Scientist: The target is an HU family DNA-binding protein from Paracoccus sp.

Target sequence: MNTVSKSDIIRQIAQAHGQTQDNVRASVDALIDAILGHVQAGAKVNLTGLGAFSLQHRPERMGRNPSTGEPVQIAAKDVLKFKPSTQRKA

Starting nanobody, numbered sequentially along the chain: QVQLVESGGGLVQAGGSLRLSCAASGISSYRYIMAWYRQDPGKQRALVARIRIDGRTNYDDSVKGRFTISRDNAKNTVHLQMNSLKPEDTAVYYCNANDIVTGEDYWGQGTQVTVSS

Predicted starting complex, target first:
Amino acid sequence: MNTVSKSDIIRQIAQAHGQTQDNVRASVDALIDAILGHVQAGAKVNLTGLGAFSLQHRPERMGRNPSTGEPVQIAAKDVLKFKPSTQRKA
Amino acid sequence: QVQLVESGGGLVQAGGSLRLSCAASGISSYRYIMAWYRQDPGKQRALVARIRIDGRTNYDDSVKGRFTISRDNAKNTVHLQMNSLKPEDTAVYYCNANDIVTGEDYWGQGTQVTVSS
């Protein structure tokens, strides 16, 4: 399996568009921070052509203590969710 | 890596105040919901207060009006101002960072708060 990293993508964008890797990195990092900040604020972030990010509430559940294997209750939490777009817009 | 370091615990008389601080390192503030939990002897950790990046908060009913959670996103610090302390507030207090991307929790080592009559 081949893994493409954030740095690989930054280098590819920088080369394709005649920009420095530092400038592209700043824009990519700002996008990630914006997505994370808005979903924490309760918004859905829709990236047209790809899909939407939001926080999903996961209810309280039973899990296992990784050290002992014994059952343990896992608290409810909010986790990032991605929902792919089913429509394309022009 | 992710490190959380609590400070500000100690012994205080009932009716008094304490301010707990948590310094976070190795994390981006945008990725984490920050919280304080407390643990009585023989009990599971219980949520005291939670704060999101935009400043929204949730409090346990037993501390509403007495405790205030705050965060400084630029310094990656979280505080718990504890006023009108009662003996039942005696516990080990833990700073928590919940990673909204992975669902993982990170914990400090805890700081003891003891409220005497």
């Amino acid at each position: 399996m081949n893994t493409v990293s954030k740095s690989d993508i930054i280098r590819q964008i920088a080369q394709a568009h005649g920009q420095t890797q530092d400038n592209v990195r700043a824009s990519v990092d700002a996008l990630i921070d914006a997505i994370l900040g808005h979903v924490q604020a309760g918004a859905k972030v829709n990236l047209t052509g790809l899909g939407a990010f939001s926080l999903q509430h996961r209810p309280e559940r039973m899990g296992r203590n990784p050290s002992t294997g014994e059952p343990v209750q896992i608290a409810a939490k909010d986790v990032l969710k991605f929902k792919p777009s089913t429509q394309r817009k022009a | 890596q992710v490190q959380l370091v609590e400070s500000g615990g100690g012994l205080v008389q009932a009716g008094g105040s304490l301010r707990l601080s948590c310094a976070a390192s190795g994390i981006s503030s945008y990725r984490y919901i920050m919280a304080w939990y407390r643990q009585d002897p023989g009990k599971q950790r219980a949520l005291v207060a939670r704060i999101r990046i935009d400043g929204r908060t949730n409090y346990d009913d037993s501390v509403k009006g007495r405790f205030t959670i705050s965060r400084d996103n630029a310094k990656n610090t979280v505080h718990l101002q504890m006023n009108s302390l009662k003996p039942e507030d005696t516990a080990v207090y833990y700073c928590n960072a919940n990673d909204i991307v992975t669902g993982e929790d990170y914990w400090g080592q805890g700081t003891q708060v003891t409220v005497s009559s």

Colleague: The structures and changes in binding we discuss are all computed, and none is a measurement.

Scientist: What does Tyr32→Ile do in the nanobody's CDR1?

Colleague: It is predicted to strengthen binding, so this mutant becomes the incumbent. Both residues hydrogen-bond to the target's Gln40 through their backbone. The gains are elsewhere: binder framework residue Gln44 now rests against target Val72 and bonds to the backbone of Pro71 and Gln73. The smaller side chain may let the nanobody settle differently, though the local contacts don't show how.

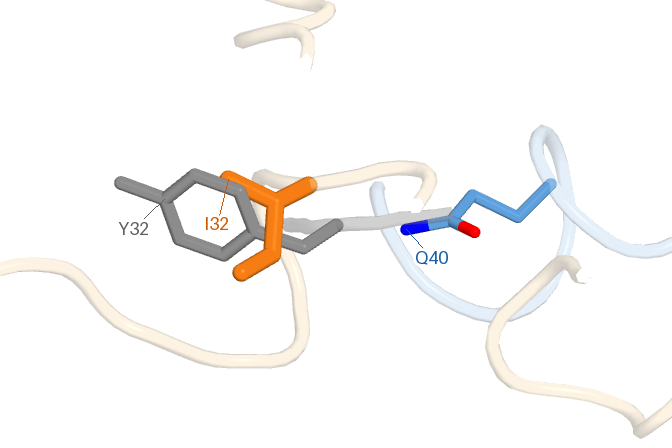
Tyr32→Ile beside target Gln40, with the old side chain gray, the new one orange and target residues blue. These views use one predicted model apiece and draw its polar contacts as dashes; the text goes by what most predictions agree on, which may be fewer bonds.

Scientist: With Ile32 in place, what about Tyr30→Arg?

Colleague: That is predicted to weaken binding greatly. Arginine still lies against Asp33 and Leu36 on the target's helix and keeps the backbone bond to Gln40. Binder Ile32 loses its bond to Gln40, while a few contacts form elsewhere. A charge may sit poorly beside the greasy Leu36, even with an aspartate nearby.

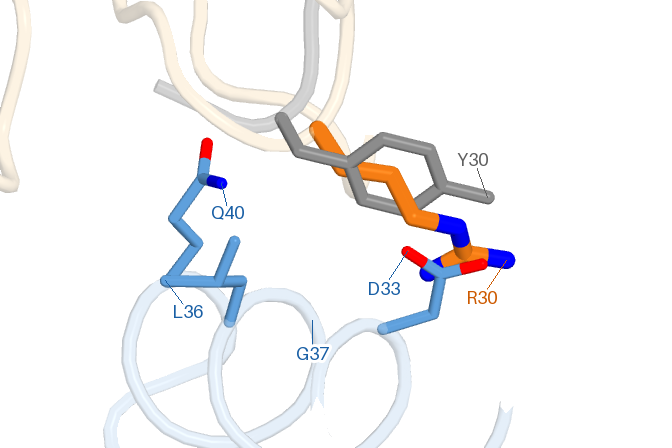
Tyr30→Arg with target Asp33, Leu36, Gly37 and Gln40.

Scientist: And Ser29→Val/Arg52→Gln/Gly103→Val, across all three CDRs?

Colleague: The trio is predicted to weaken binding sharply, and no reliable pose emerges. In the incumbent, Ser29 only grazes target Gln40, Arg52 forms a salt bridge with target Asp78, and Gly103's backbone bonds to target Lys77. Losing the charge or crowding the glycine's spot could hurt, but the effects can't be separated.

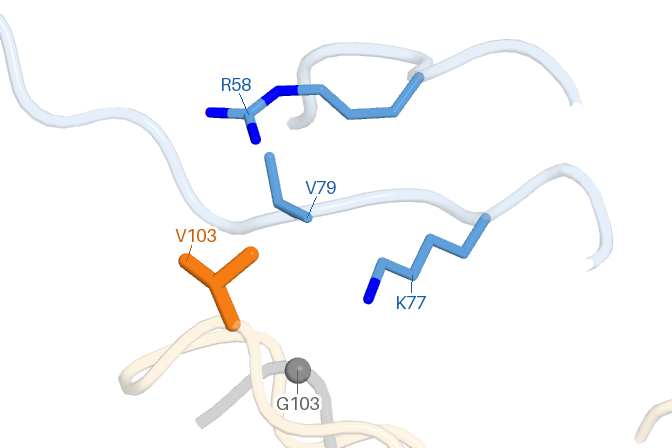
Gly103→Val with target Arg58, Lys77 and Val79.

Scientist: How does Arg31→Gln fare?

Colleague: Predicted binding is essentially unchanged, so the incumbent stays. Either side chain just brushes target Leu36 and Gln40, which suggests this CDR1 charge contributes little. Elsewhere, the binder gains contacts around target Asp78 and sheds some at Pro71, Val72 and Ala76.

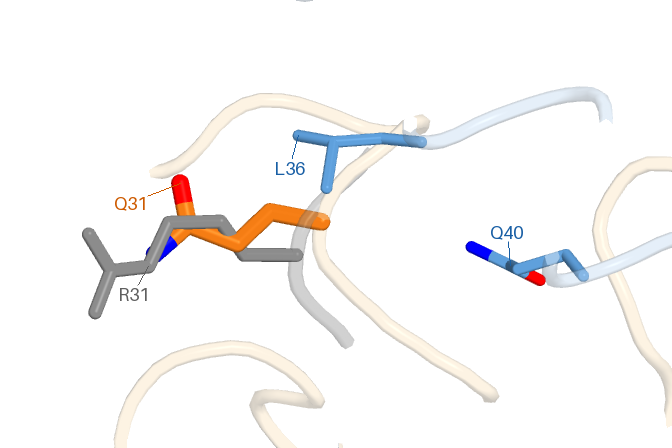
Arg31→Gln near target Leu36 and Gln40.

Scientist: What happens with Ile33→Leu, also in CDR1?

Colleague: It is expected to weaken binding by a wide margin. Isoleucine lightly touches target Gln40 and Asp78, whereas leucine presses against Gln40, and binder Arg31 gains contact with target Leu36. Those contacts don't explain the loss. Perhaps isoleucine's branching close to the backbone helps hold the loop's shape.

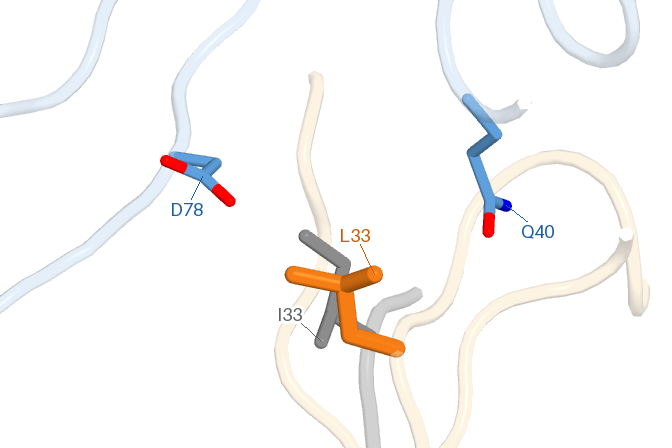
Ile33→Leu with target Gln40 and Asp78.

Scientist: Suppose we take Tyr30→Asp/Asn98→Phe/Ile100→Val.

Colleague: Together they are predicted to weaken binding severely, leaving the pose uncertain. Aspartate would put a negative charge where Tyr30 meets the target's own Asp33. In CDR3, phenylalanine adds bulk where Asn98 lies against target Lys77, and valine shortens the side chain that covers target Leu55. Any of these might contribute.

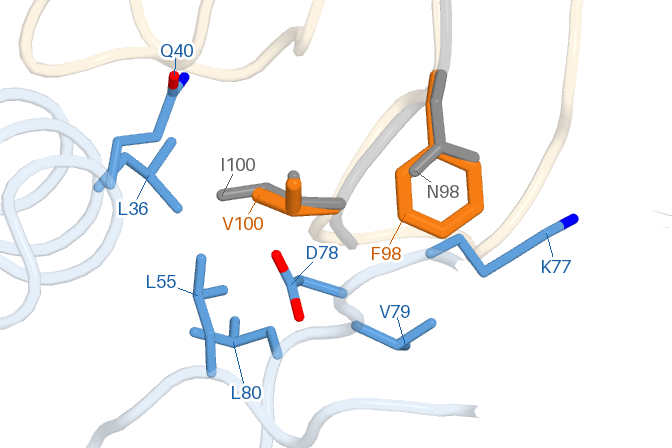
Ile100→Val and Asn98→Phe, overlaid on the earlier pose, near target Leu55, Lys77, Asp78 and Leu80.

Scientist: What about three aromatics, Tyr30→Trp/Arg31→Phe/Asp105→Tyr?

Colleague: The prediction is for much weaker binding, with no dependable placement on the target. The first two put large rings beside the target's helix around Leu36, and the third removes a CDR3 salt bridge to target Lys77. Crowding is plausible, but I can't single out one mutation.

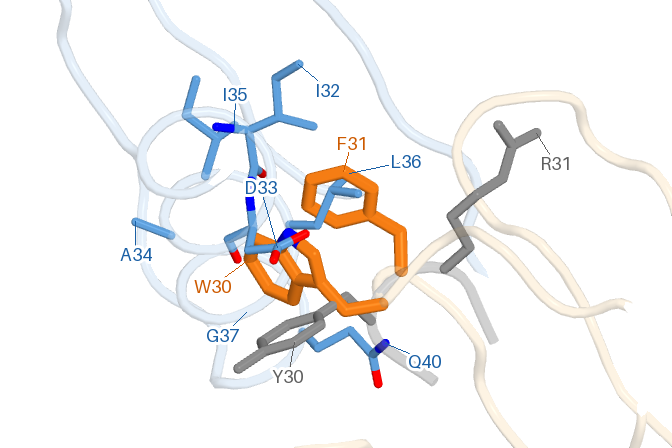
Tyr30→Trp and Arg31→Phe, superimposed on the earlier pose, by target Asp33, Leu36, Gly37 and Gln40.

Scientist: And Tyr30→Phe/Arg31→Leu/Ile53→Ala?

Colleague: This set is predicted to weaken binding substantially, and its pose is unresolved too. Position 30 loses only a hydroxyl, and position 31 had little contact to begin with. Alanine removes most of the CDR2 side chain that leans on target Gln40. That makes it a suspect, although it isn't tested alone.

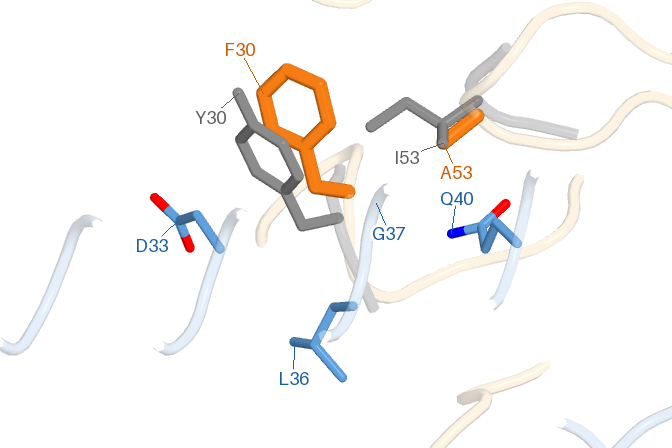
Tyr30→Phe and Ile53→Ala, placed on the earlier pose, with target Asp33, Leu36, Gly37 and Gln40.

Scientist: What does Asp105→His do in CDR3?

Colleague: It is predicted to strengthen binding, and it joins Ile32 in the new incumbent. Aspartate made a salt bridge with target Lys77. Histidine instead lies against target Ala75 and Lys77 and hydrogen-bonds to the backbone of Ala76. A ring that both packs and bonds may suit this loop better than a charge alone.

Binder Ile33 also settles against target Gln40 and Asp78, and binder Asn98 bonds to Asp78's backbone. The contacts that binder Gln44 gained earlier disappear.

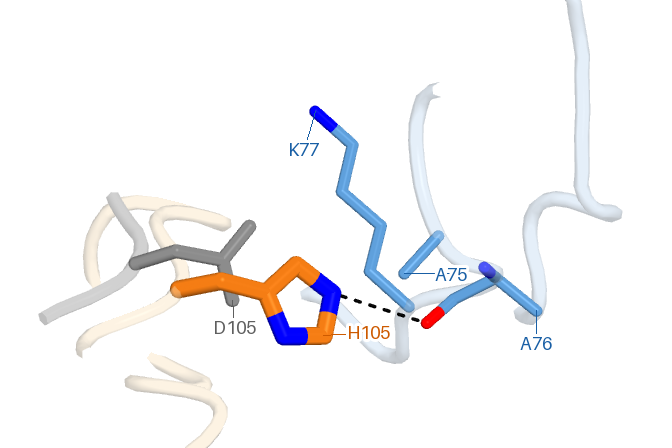
Asp105→His with target Ala75, Ala76 and Lys77.

Scientist: From there, how about Arg52→Tyr in CDR2?

Colleague: Computed binding stays about level, and the incumbent keeps arginine. The salt bridge to target Asp78 gives way to a hydrogen bond with the same residue, plus packing against target Gln40. These seem to compensate, so a positive charge here looks dispensable.

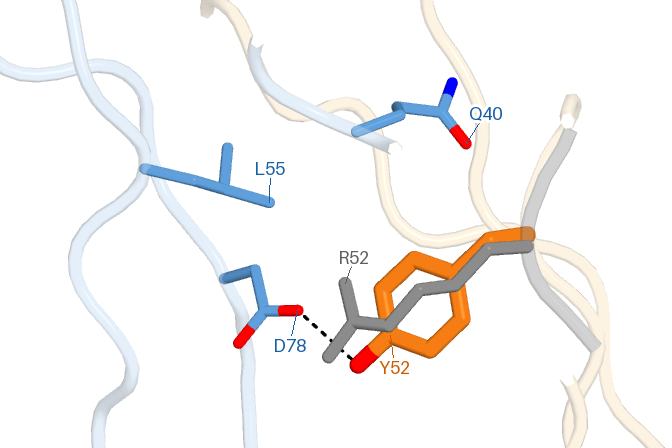
Arg52→Tyr with target Gln40, Leu55 and Asp78.

Scientist: Does Ser29→Asn matter?

Colleague: It makes no appreciable difference to predicted binding, and serine stays. Both small polar residues sit at the fringe of the interface, hardly reaching target Gln40, so there is probably little to gain or lose.

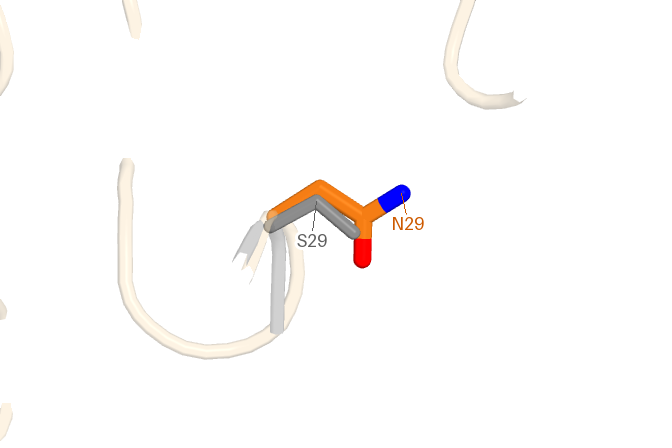
Ser29→Asn, with no target residue close enough to be drawn.

Scientist: And Ile32→Leu?

Colleague: The mutant is predicted to bind about as well as the incumbent, which keeps Ile32. Leucine preserves the bond to target Gln40, although neighbouring binder Ile33 loses its packing there. Since the bond comes from the backbone, either isomer can supply it.

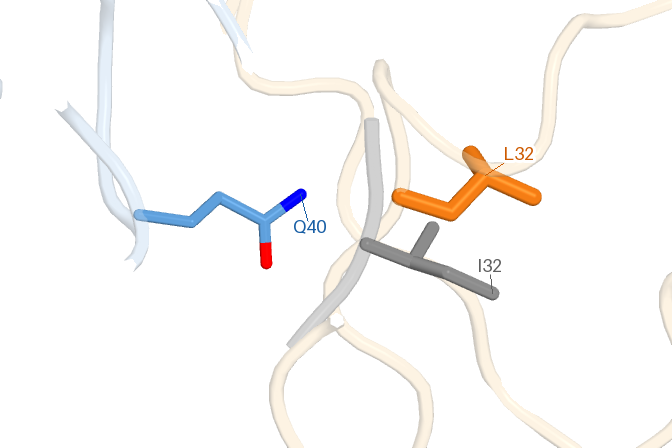
Ile32→Leu beside target Gln40.

Scientist: Next door, what about Ile33→Asn?

Colleague: That is predicted to weaken binding drastically, and no trustworthy pose remains. In the incumbent, isoleucine rests on both Gln40 in the target's helix and Asp78 in its strand. With polar asparagine and greasy leucine both faring poorly, I infer that isoleucine's particular shape matters.

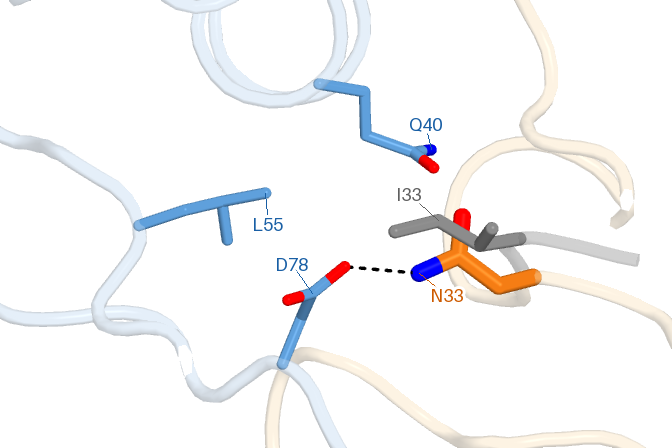
Ile33→Asn with target Gln40, Leu55 and Asp78.

Scientist: What comes of Arg56→Leu in CDR2?

Colleague: It is predicted to weaken binding. Arginine hydrogen-bonds to the backbone of target Gln40 and Ala41 and lies against Ala41, while leucine makes no lasting contact. Binder Arg52 also trades its salt bridge with target Asp78 for packing on Ala41. Backbone carbonyls at the end of a helix welcome a long hydrogen-bond donor, which may be arginine's advantage.

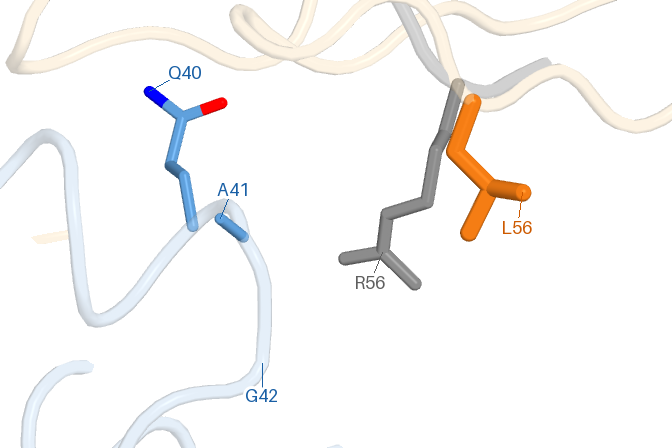
Arg56→Leu with target Gln40, Ala41 and Gly42.

Scientist: How does Ser28→Gln/Arg50→Gly/Gly103→Lys come out?

Colleague: Binding is predicted to weaken a great deal, and the complex can't be modelled with confidence. All three original residues make only glancing contact: Ser28 with target Asp33, Arg50 with His57 and Asp78, and Gly103 with Lys77 through Val79. Lysine would add bulk and charge near target Lys77, and glycine at 50 could loosen the nanobody's strand, but both are guesses.

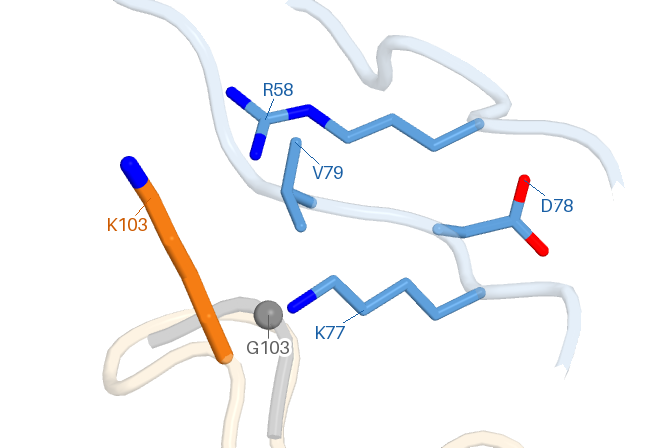
Gly103→Lys with target Arg58, Lys77, Asp78 and Val79.

Scientist: And Ile33→Leu/Arg52→Gln/Thr102→Ile?

Colleague: A large weakening of binding is predicted. Leucine keeps the packing on target Gln40 and Asp78. Glutamine exchanges the salt bridge to Asp78 for a bond to Gln40's backbone, and Ile102 skims target Val79, where threonine had no steady contact. Leu33 was costly alone in an earlier incumbent, so it may be costly here, though the others could contribute.

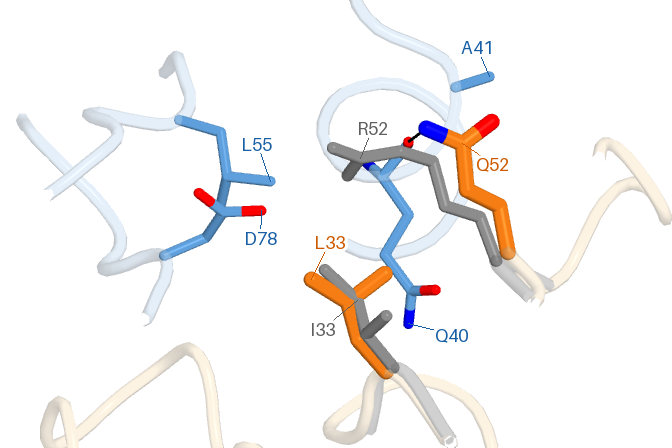
Ile33→Leu and Arg52→Gln with target Gln40, Ala41, Leu55 and Asp78.

Scientist: What about Asn98→Ala in CDR3?

Colleague: This mutation is predicted to weaken binding. Asparagine lies against target Lys77 and bonds to the backbone of Asp78, and alanine does neither. Binder His105 also loses its packing on target Ala75 and Lys77, and binder Arg56 its bond to Gln40. The small amide seems both to grip the target's strand and to support neighbouring contacts.

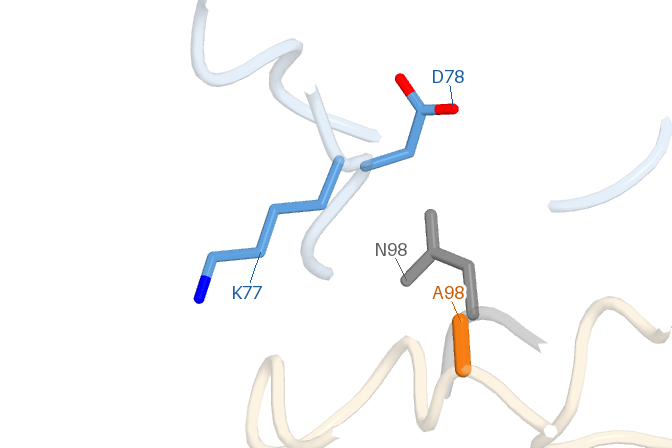
Asn98→Ala with target Lys77 and Asp78.

Scientist: What is the result for Arg31→Gln/Arg56→His/Ile100→Val?

Colleague: The combination is expected to weaken binding. Gln31 remains peripheral, and His56 loses arginine's hold on target Gln40 and Ala41. Val100 keeps its packing on target Leu55 and its backbone bond with Leu80, but no longer reaches Asp78. Binder Tyr30 also slips off target Leu36. Gln31 alone was neutral earlier, so I suspect positions 56 and 100.

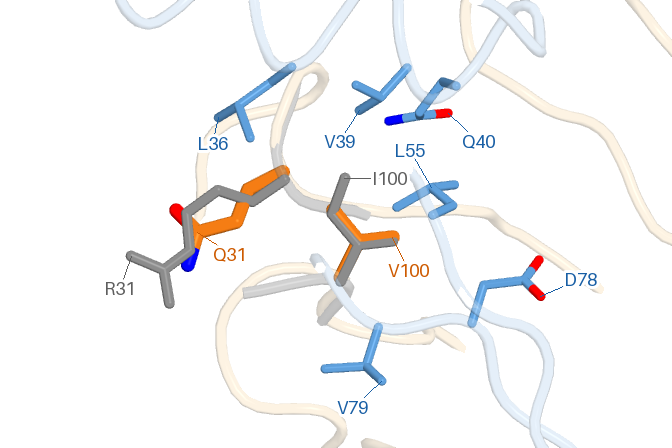
Ile100→Val and Arg31→Gln near target Leu36, Gln40, Leu55 and Asp78.

Scientist: And Tyr30→Ile/Ile53→Phe/Asp54→Asn?

Colleague: These are predicted to strengthen binding, and all three enter the incumbent. Ile30 keeps tyrosine's contacts with target Asp33, Leu36 and Gln40 and adds Gly37, where the lack of a side chain may let a compact hydrophobic group sit close. Phe53 retains the packing and backbone bond to Gln40, and Asn54 rests on target Ala41 as aspartate did, without the charge.

Binder Ile100 gains contact with Gln40, while Ile33 and Arg56 lose theirs. The credit belongs to the set, since none of the three is tested separately.

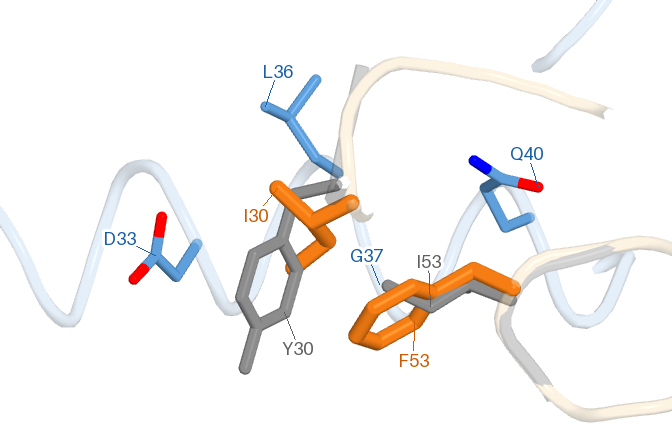
Tyr30→Ile and Ile53→Phe with target Asp33, Leu36, Gly37 and Gln40.

Scientist: Which design is best overall?

Colleague: The one carrying Tyr30→Ile/Tyr32→Ile/Ile53→Phe/Asp54→Asn/Asp105→His. It is predicted to bind far more strongly than the starting nanobody, with moderate confidence in the modelled interface.

Its sequence is: QVQLVESGGGLVQAGGSLRLSCAASGISSIRIIMAWYRQDPGKQRALVARIRFNGRTNYDDSVKGRFTISRDNAKNTVHLQMNSLKPEDTAVYYCNANDIVTGEHYWGQGTQVTVSS

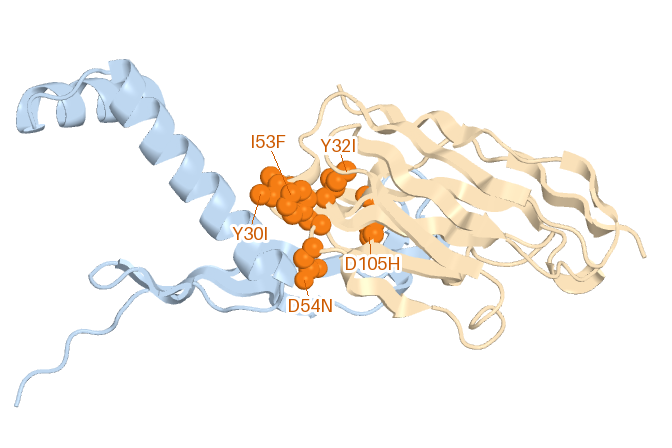
The whole final complex, with the target pale blue, the binder pale orange and side chains that differ from the start as orange spheres.

Scientist: So what does this target want from a binder?

Colleague: The predictions favor gripping two surfaces. On the target's helix, Gln40 is the hub, bonding to the backbone of binder residues 30, 32 and 53. The favored binder has aliphatic side chains at 30 and 32, and isoleucine specifically at 33. Phe53 and Asn54 suit this surface in company with Ile30. Arginine is preferred at 56, although its bond to Gln40 is absent from the final model.

Along the target's loop and strand from Ala75 to Leu80, they favor a ring that packs and hydrogen-bonds at binder position 105 and a small amide at 98. Ile100 covers target Leu55 and pairs its backbone with Leu80. Target Asp78 accepts either arginine or tyrosine at binder position 52, while positions 29 and 31 tolerate the polar swaps tried alone.

They argue against arginine at 30, leucine or asparagine at 33, leucine at 56 and alanine at 98. Replacing Gly103 also looks risky, though that evidence comes only from combined mutations.